Q: What surface of the target does the binder cover?

A: The binder, a nanobody, covers a mostly helical face of the phosphocarrier protein HPr from Bacillaceae, along with neighbouring loops. All structures and binding effects here are computed, not measured.

Q: The target sequence is: MIKKQFIVNKETGFARPAILLVSLAHPFASDIFLECRGKRINLKHSPKSIMDIMDLEIKPGTEIYLKAIGADEVQAIEMIKDSLIKNDYVQ

The starting nanobody is: QVQLVESGGGLVQPGGSLRLSCAASGSIADFDFMGWYRQAPGKQRELVAHINSYGFTRYADSVKGRFTISRDNAKNTVYLQMNSLKPEDTAVYYCNEVRFTVDPDDGNSLTYSDSWGQGTQVTVSS

Folding the sequences together gives this model.
């Protein structure tokens, strides 16, 4: 299991980050979760996970965690981290 | 407004192959997720394969290594190549698309929509 903390950038809106997170989680064998304020959302369960993320009402400066459990957990977290940073979604 | 039309189903012997197609019609849209589900008599609909707008794929464990999903963006068509077919693959196969539209003025507002085809029968039998 690997877990990594991110601080949401001060950009407004979390819809596009939510779509990206669920889309990037697709190819990995690991289970991948977004955790925020004690809630955990499975990013691989279905495309409806995007709506669950939106219900968290994540704001700029919010602390979020990406958690991966599985054979490719390191690769999964690194790819997600790199994509979030590249798109300026996290600090 | 997206209509999905499946084709390519049929009767095939165990070990055979089929290729399903799902053609989208209507307004041009960026699909966030497209894929195939199947439902056998007396069972719940289950995911077979998904492909997303980034080209990433996901498969049910029962079909990994035997089925391949692919996408032709120019034709708005998704394919499912089914190899090494087994009787357990007998089902109606449904195409599905999912789209999220982000409000250009509010990045916290999005609209969810999905569409389903009417299904194509795949029967694997001796």
């Amino acid at each position: 299991m690997i877990k990594k903390q991110f601080i949401v950038n001060k950009e407004t809106g979390f819809a596009r980050p939510a779509i990206l997170l669920v889309s990037l989680a697709h190819p990995f064998a690991s289970d991948i979760f977004l955790e925020c304020r004690g809630k955990r959302i499975n990013l691989k369960h279905s495309p409806k996970s995007i709506m669950d993320i939106m219900d968290l009402e994540i704001k700029p400066g919010t602390e979020i965690y990406l958690k991966a459990i599985g054979a490719d957990e390191v690769q999964a977290i690194e790819m997600i981290k790199d994509s979030l940073i590249k798109n300026d979604y996290v600090q | 407004q997206v209509q999905l039309v499946e084709s390519g189903g049929g009767l095939v012997q165990p070990g055979g192959s089929l290729r399903l197609s799902c053609a989208a019609s209507g307004s041009i849209a960026d699909f966030d997720f497209m894929g195939w589900y199947r439902q056998a008599p007396g069972k719940q609909r289950e995911l077979v394969a998904h492909i997303n707008s980034y080209g990433f794929t996901r498969y049910a464990d029962s079909v990994k290594g035997r089925f391949t999903i692919s996408r032709d963006n120019a034709k708005n068509t998704v394919y499912l190549q089914m190899n090494s077919l087994k009787p357990e693959d007998t089902a109606v196969y449904y195409c599905n698309e999912v789209r999220f539209t982000v409000d250009p003025d509010d990045g916290n507002s999005l609209t969810y929509s999905d569409s389903w085809g009417q299904g194509t029968q795949v029967t694997v039998s001796s």

How does it sit?

A: Its CDR1 and CDR2 loops lie mainly against the target helix carrying Ser23 and His26, while CDR3 reaches the target's Ala15, Pro47 and Met51. Numbering is sequential along each chain, without an antibody scheme. Each step mutates the best nanobody so far, called the parent, and is compared with it.

Q: Do Asp32Asn and Phe56Leu help or hurt?

A: They help, by prediction, and both enter the parent. In CDR2, Leu56 keeps phenylalanine's contacts with the target's Leu24, Pro27 and Met79, so a smaller hydrophobic group seems sufficient. In CDR1, position 32 loses its charge and a faint contact with the target's Ile19, which the binder's Phe31 now meets. Neither mutation can be credited alone.

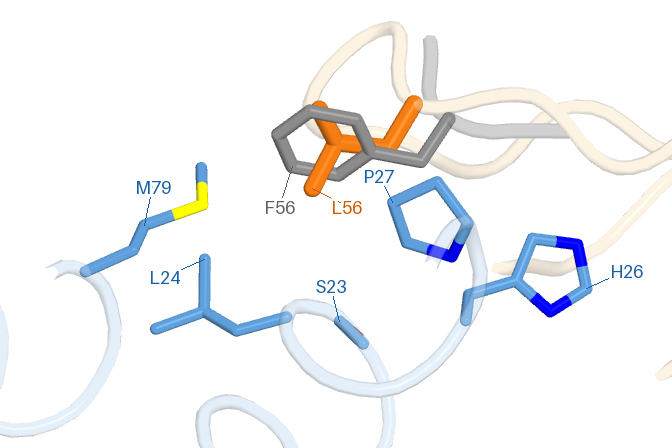
Phe56Leu beside the target's Leu24, Pro27 and Met79, with the old side chain gray, the new one orange and target residues blue. Here and below, any dashes link polar atoms that lie close in one sampled model; the text follows the consensus of the predictions, so the two can differ.

Q: True or false: Asn52Leu with Leu110Glu strengthens binding.

A: False; predicted binding is far weaker, with no reliable placement on the target. Asn52 in CDR2 hydrogen-bonds to the backbone of the target's Ser23, which a leucine side chain cannot do. Leu110 in CDR3 rests against the target's Ala15 and Met54, probably poor surroundings for a charge.

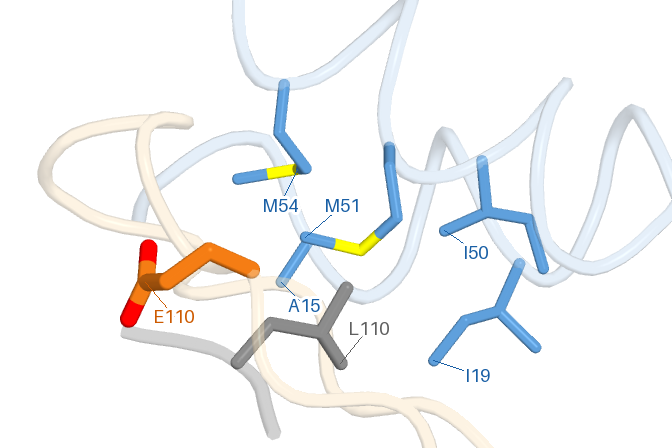
Leu110Glu laid onto the parent's pose, near the target's Ala15, Met51 and Met54.

Q: Would Asn52Gly and Asn108Leu strengthen the grip?

A: No, the modelled grip is far weaker, and the binding position is uncertain. In the parent, Asn108 in CDR3 touches the target's Gly13 and hydrogen-bonds to its Phe14 backbone. Both mutations remove an amide that bonds to target backbone, a plausible cause of the loss.

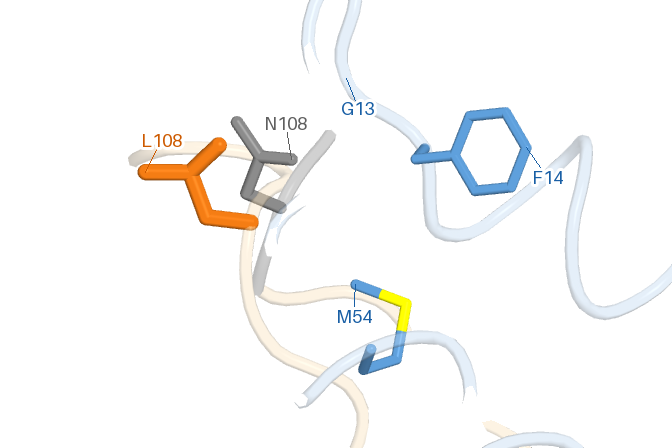
Asn108Leu laid onto the parent's pose, near the target's Gly13, Phe14 and Met54.

Q: Do Tyr54Ala and Phe100Gly help or hurt?

A: They hurt predicted binding badly. Tyr54 in CDR2 covers the target's Leu20 and Ser23, and Phe100 in CDR3 covers its Ile19, Pro47 and Ile50. Neither replacement keeps a lasting contact, and the binder's Leu110 also comes away. Removing the rings probably leaves hydrophobic surface uncovered.

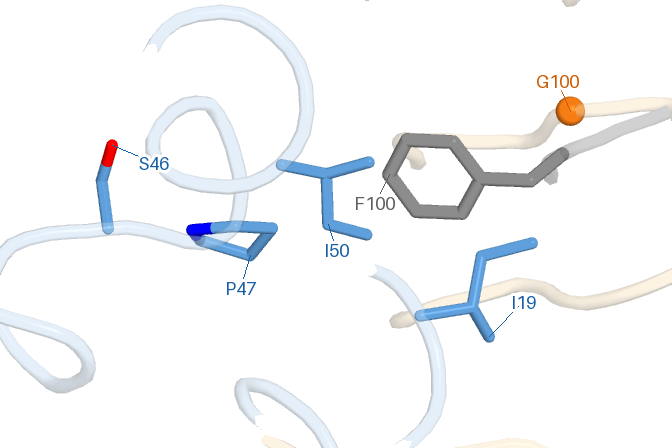
Phe100Gly with the target's Ile19, Pro47 and Ile50.

Q: True or false: Val98Asp with Asp114Asn strengthens binding.

A: True, predicted binding improves, and both CDR3 mutations join the parent. Asp98 meets the target's Pro47 as valine does, while position 114 loses its light touch there. The binder's Asn52 gains packing against the target's Ser23, and its Arg58 a hydrogen bond to the target's His26 backbone, although Phe100 leaves the target's Ile19. Moving the negative charge may settle the loops, but the local contacts do not explain the gain.

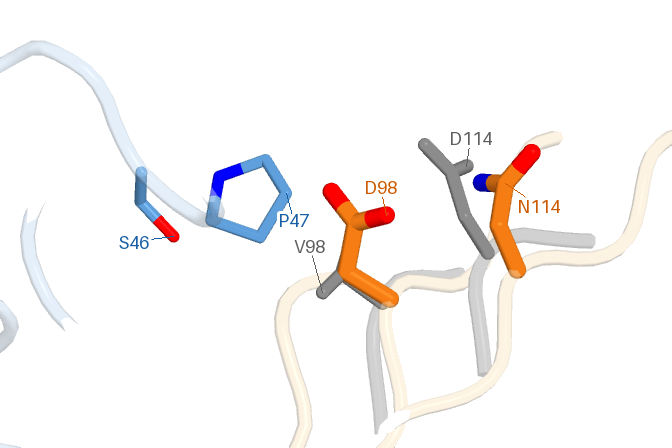
Val98Asp and Asp114Asn near the target's Ser46 and Pro47.

Q: Would Leu56Gly and Val102Ile strengthen the grip?

A: No, the computed grip weakens. Gly56 gives up the target's Leu24 and only grazes its His26 and Pro27. In CDR3, Ile102 keeps valine's contacts with the target's Ala15 and Arg16 and adds Ile19. The missing side chain at 56 looks the likelier cost.

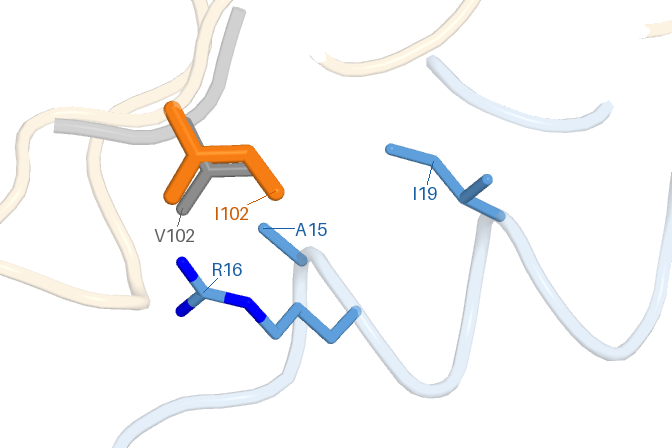
Val102Ile beside the target's Ala15, Arg16 and Ile19.

Q: Do Phe33Ile and Asp98Glu help or hurt?

A: They are predicted to hurt greatly. Phe33 in CDR1 spans the target's Val22, Ser23, His26 and Ser46, whereas isoleucine just brushes Ser46. The longer Glu98 sits only loosely by the target's Pro47. A new salt bridge from the binder's Asp30 to the target's Arg16 evidently does not make up the difference.

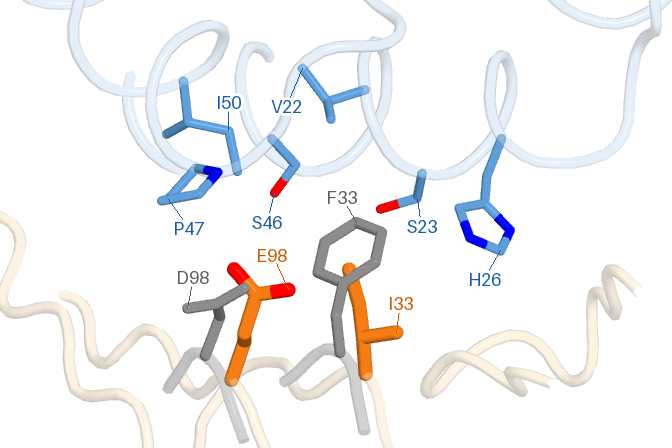
Phe33Ile and Asp98Glu with the target's Val22, Ser23, His26, Ser46 and Pro47.

Q: True or false: Tyr54Val with Gly107Asn strengthens binding.

A: False; modelled binding drops sharply. Val54 loses tyrosine's hold on the target's Leu20 and Ser23, and nearby CDR2 contacts loosen. In CDR3, Asn107 retains glycine's backbone hydrogen bonds to the target's Phe14 and Ala15 and adds contact with Gly13. That points toward position 54, without clearing Asn107.

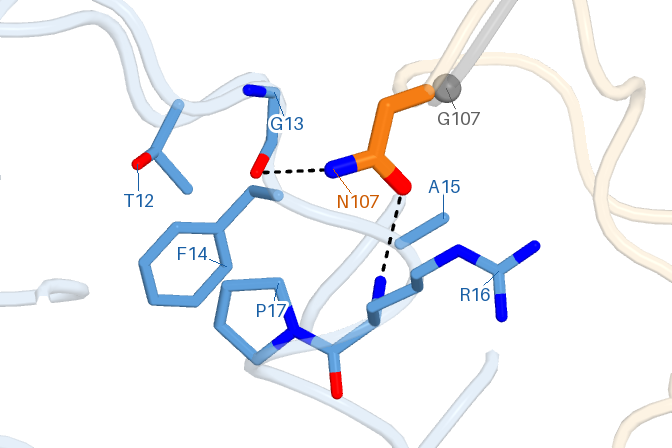
Gly107Asn beside the target's Gly13, Phe14 and Ala15.

Q: Would Phe33Ile and Val102Ile together strengthen the grip?

A: No, the predicted grip is much weaker. Ile102 again adds the target's Ile19, but Ile33 again abandons its Val22, Ser23 and His26, and the binder's Asn52 loses its hydrogen bond. Similar losses with different partner mutations suggest that the flat ring at 33 matters.

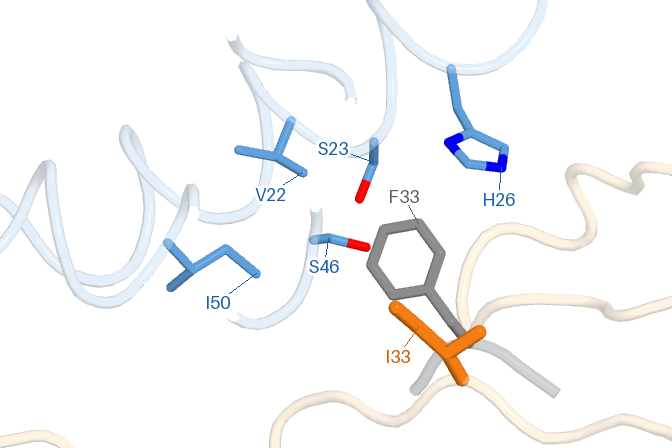
Phe33Ile with the target's Val22, Ser23, His26 and Ser46.

Q: Do Leu56Phe and Asp98Val help or hurt?

A: They hurt heavily in the prediction. Both restore starting residues. Phe56 touches the target's Leu24 and Pro27 and adds Met79, which leucine misses in this parent, while Val98 still meets the target's Pro47. The contacts offer no explanation, but the result suggests that Leu56, Asp98 or both contribute to the earlier gains.

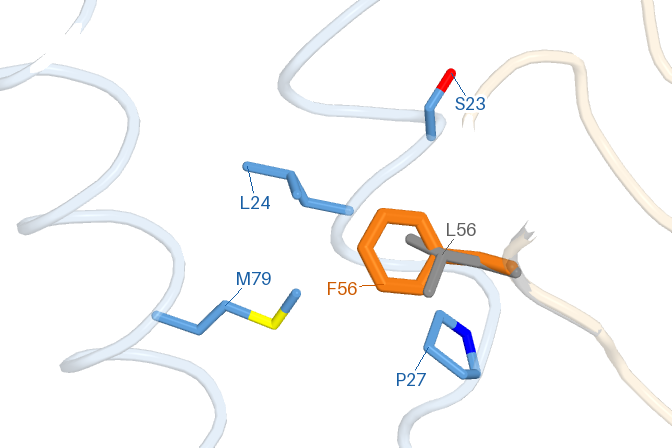
Leu56Phe beside the target's Leu24, Pro27 and Met79.

Q: True or false: Phe33Tyr with Arg58Tyr strengthens binding.

A: False; computed binding is far weaker. Of phenylalanine's target contacts, Tyr33 keeps only Ser46, perhaps because its hydroxyl does not fit. In CDR2, Tyr58 still touches the target's His26 but lacks arginine's hydrogen bonds to it. Removing the positive charge near the target's Lys44 does not offset these changes, and the binder's Asn52 also lets go of the target's Ser23.

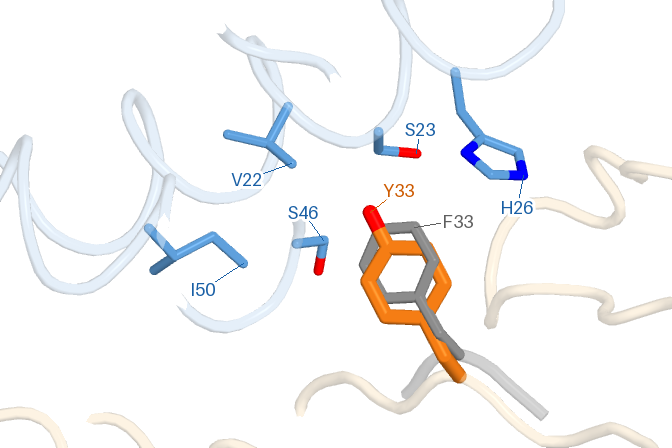
Phe33Tyr with the target's Val22, Ser23, His26 and Ser46.

Q: Would Asp98Glu and Asn108Thr strengthen the grip?

A: No, the grip is expected to weaken. Glu98 again makes only glancing contact with the target's Ser46 and Pro47. Thr108 skims the target's Gly13 and Met54 and loses the bond to its Phe14 backbone. Each replacement stays polar, so length and shape probably matter too.

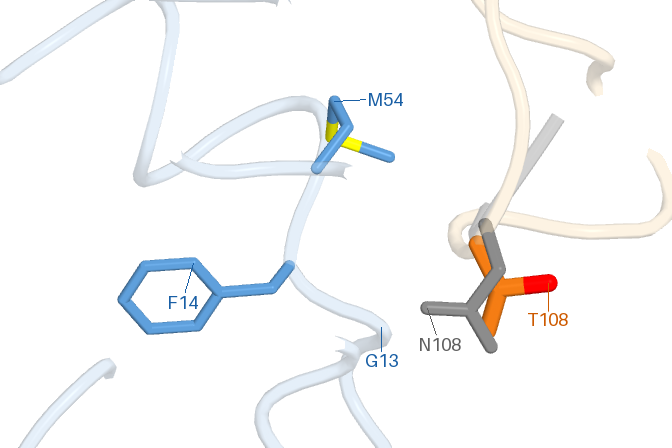
Asn108Thr near the target's Gly13, Phe14 and Met54.

Q: Do Tyr54Arg and Asp98Phe help or hurt?

A: They hurt predicted binding. Arg54 still lies against the target's Leu20 and Ser23, presumably using its long hydrocarbon stem, and Phe98 still meets the target's Pro47. The binder's Asn52 loses packing against the target's Ser23, but otherwise the contacts reveal little about the decline.

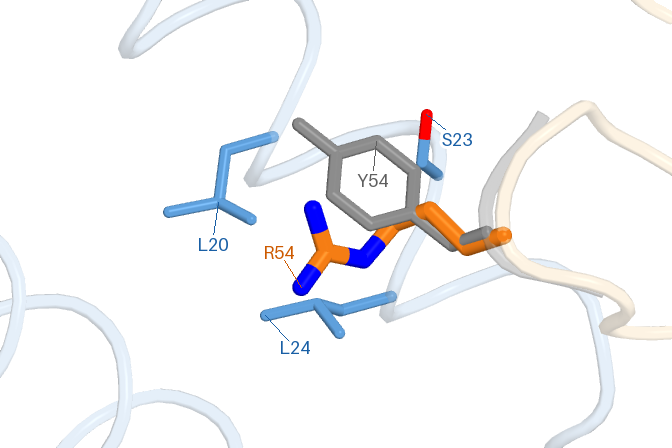
Tyr54Arg beside the target's Leu20, Ser23 and Leu24.

Q: True or false: Phe100Ile with Leu110Tyr strengthens binding.

A: False; modelled binding weakens. Ile100 keeps the target's Ile50 but loses Pro47. Tyr110 keeps the target's Met54 and trades Ala15 for Met51. The binder's Phe33 also slips from the target's Val22 and Ser23, suggesting that reshaping these CDR3 side chains disturbs the wider fit.

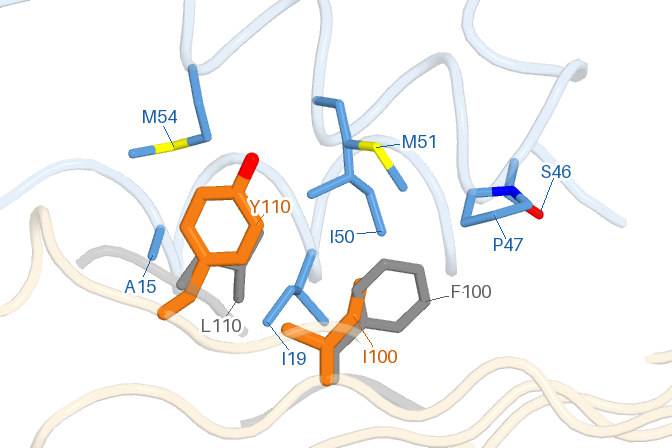
Leu110Tyr and Phe100Ile with the target's Ala15, Pro47, Ile50, Met51 and Met54.

Q: Would His50Arg and Ile51His strengthen the grip?

A: Yes, the predicted grip strengthens, and both CDR2 mutations enter the parent. Like histidine, Arg50 rests against the target's His26, but it also hydrogen-bonds to that residue through its own backbone and bonds to the target's Ser46. His51 grazes the target's His26, where isoleucine has no lasting contact. The binder's Leu56 gains the target's Met79, and Phe100 and Leu110 gain its Met51. Arginine's reach plausibly suits this polar patch, though its share is not isolated.

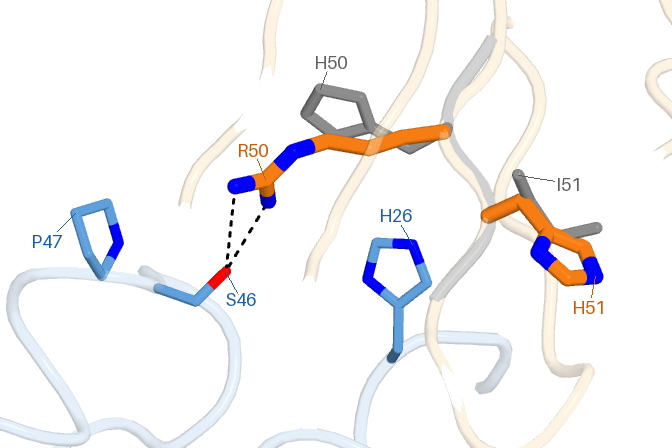
His50Arg and Ile51His near the target's His26, Ser46 and Pro47.

Q: Do Tyr54Trp and Asp98Leu help or hurt?

A: They hurt computed binding severely. Trp54 adds the target's Ile19 to Leu20 and Ser23, but Leu98 hardly reaches its Pro47, and the binder's Arg50 loses its contacts with the target's His26. Either the larger ring or the loss of aspartate could be shifting the fit.

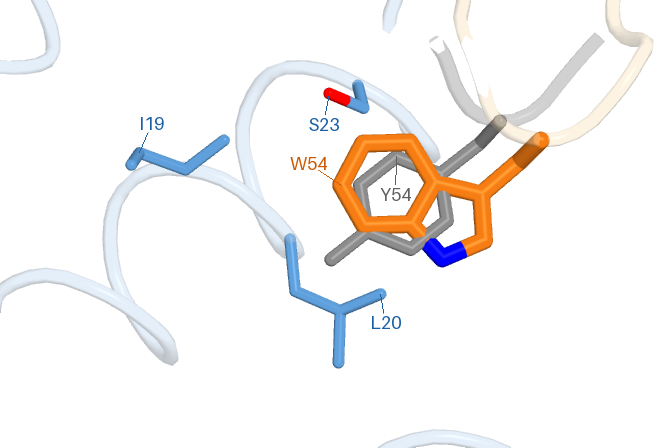
Tyr54Trp beside the target's Ile19, Leu20 and Ser23.

Q: True or false: Phe31Arg with Leu56Phe strengthens binding.

A: False; predicted binding falls a long way. In CDR1, Arg31 trades phenylalanine's contact with the target's Ile19 for a place beside its Arg16, where the like charges probably repel. Phe56 touches the same target residues as leucine, while the binder's Phe100 and Leu110 lose the target's Met51.

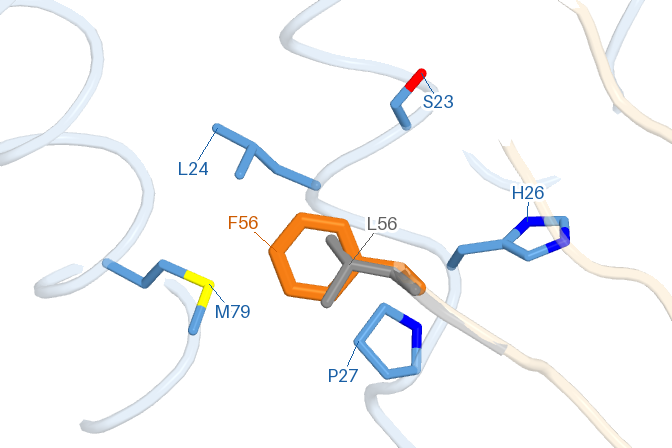
Leu56Phe with the target's Leu24, Pro27 and Met79.

Q: Which design comes out best overall?

A: The one carrying Asp32Asn, His50Arg, Ile51His, Phe56Leu, Val98Asp and Asp114Asn. It is predicted to bind far better than the start, with a confidently modelled interface.

Its sequence is: QVQLVESGGGLVQPGGSLRLSCAASGSIADFNFMGWYRQAPGKQRELVARHNSYGLTRYADSVKGRFTISRDNAKNTVYLQMNSLKPEDTAVYYCNEDRFTVDPDDGNSLTYSNSWGQGTQVTVSS

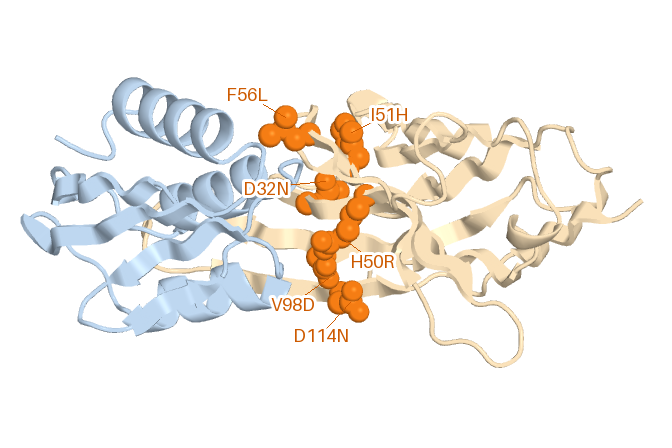
The final complex, with the target pale blue, the binder pale orange and side chains that differ from the start as orange spheres.

Q: What does this target want from a binder?

A: Every step pairs mutations, so individual preferences are inferred. The predictions favor aromatic cover for the helices: the binder's Phe33 over the target's Val22, Ser23 and His26, Tyr54 over its Leu20, Phe31 over its Ile19, and Phe100 over its Pro47, Ile50 and Met51. They favor moderate hydrophobic side chains at the binder's Leu56, Val102 and Leu110.

They also favor well-placed polar groups: the binder's Asn52 and Asn108 bonding to target backbone, and Arg50 and Arg58 around the target's His26. The binder's Gly107 pairs backbone to backbone with the target's Phe14 and Ala15. Beside the target's Pro47, they favor a short aspartate at 98, although its contacts do not show why.

The predictions argue against shrinking the aromatic side chains, removing those asparagine amides, putting a charge at 110 or placing a positive group beside the target's Arg16. Extra bulk is no sure gain either: variants with Trp54, Phe56 or Ile102 can touch more of the target and still be predicted to bind worse.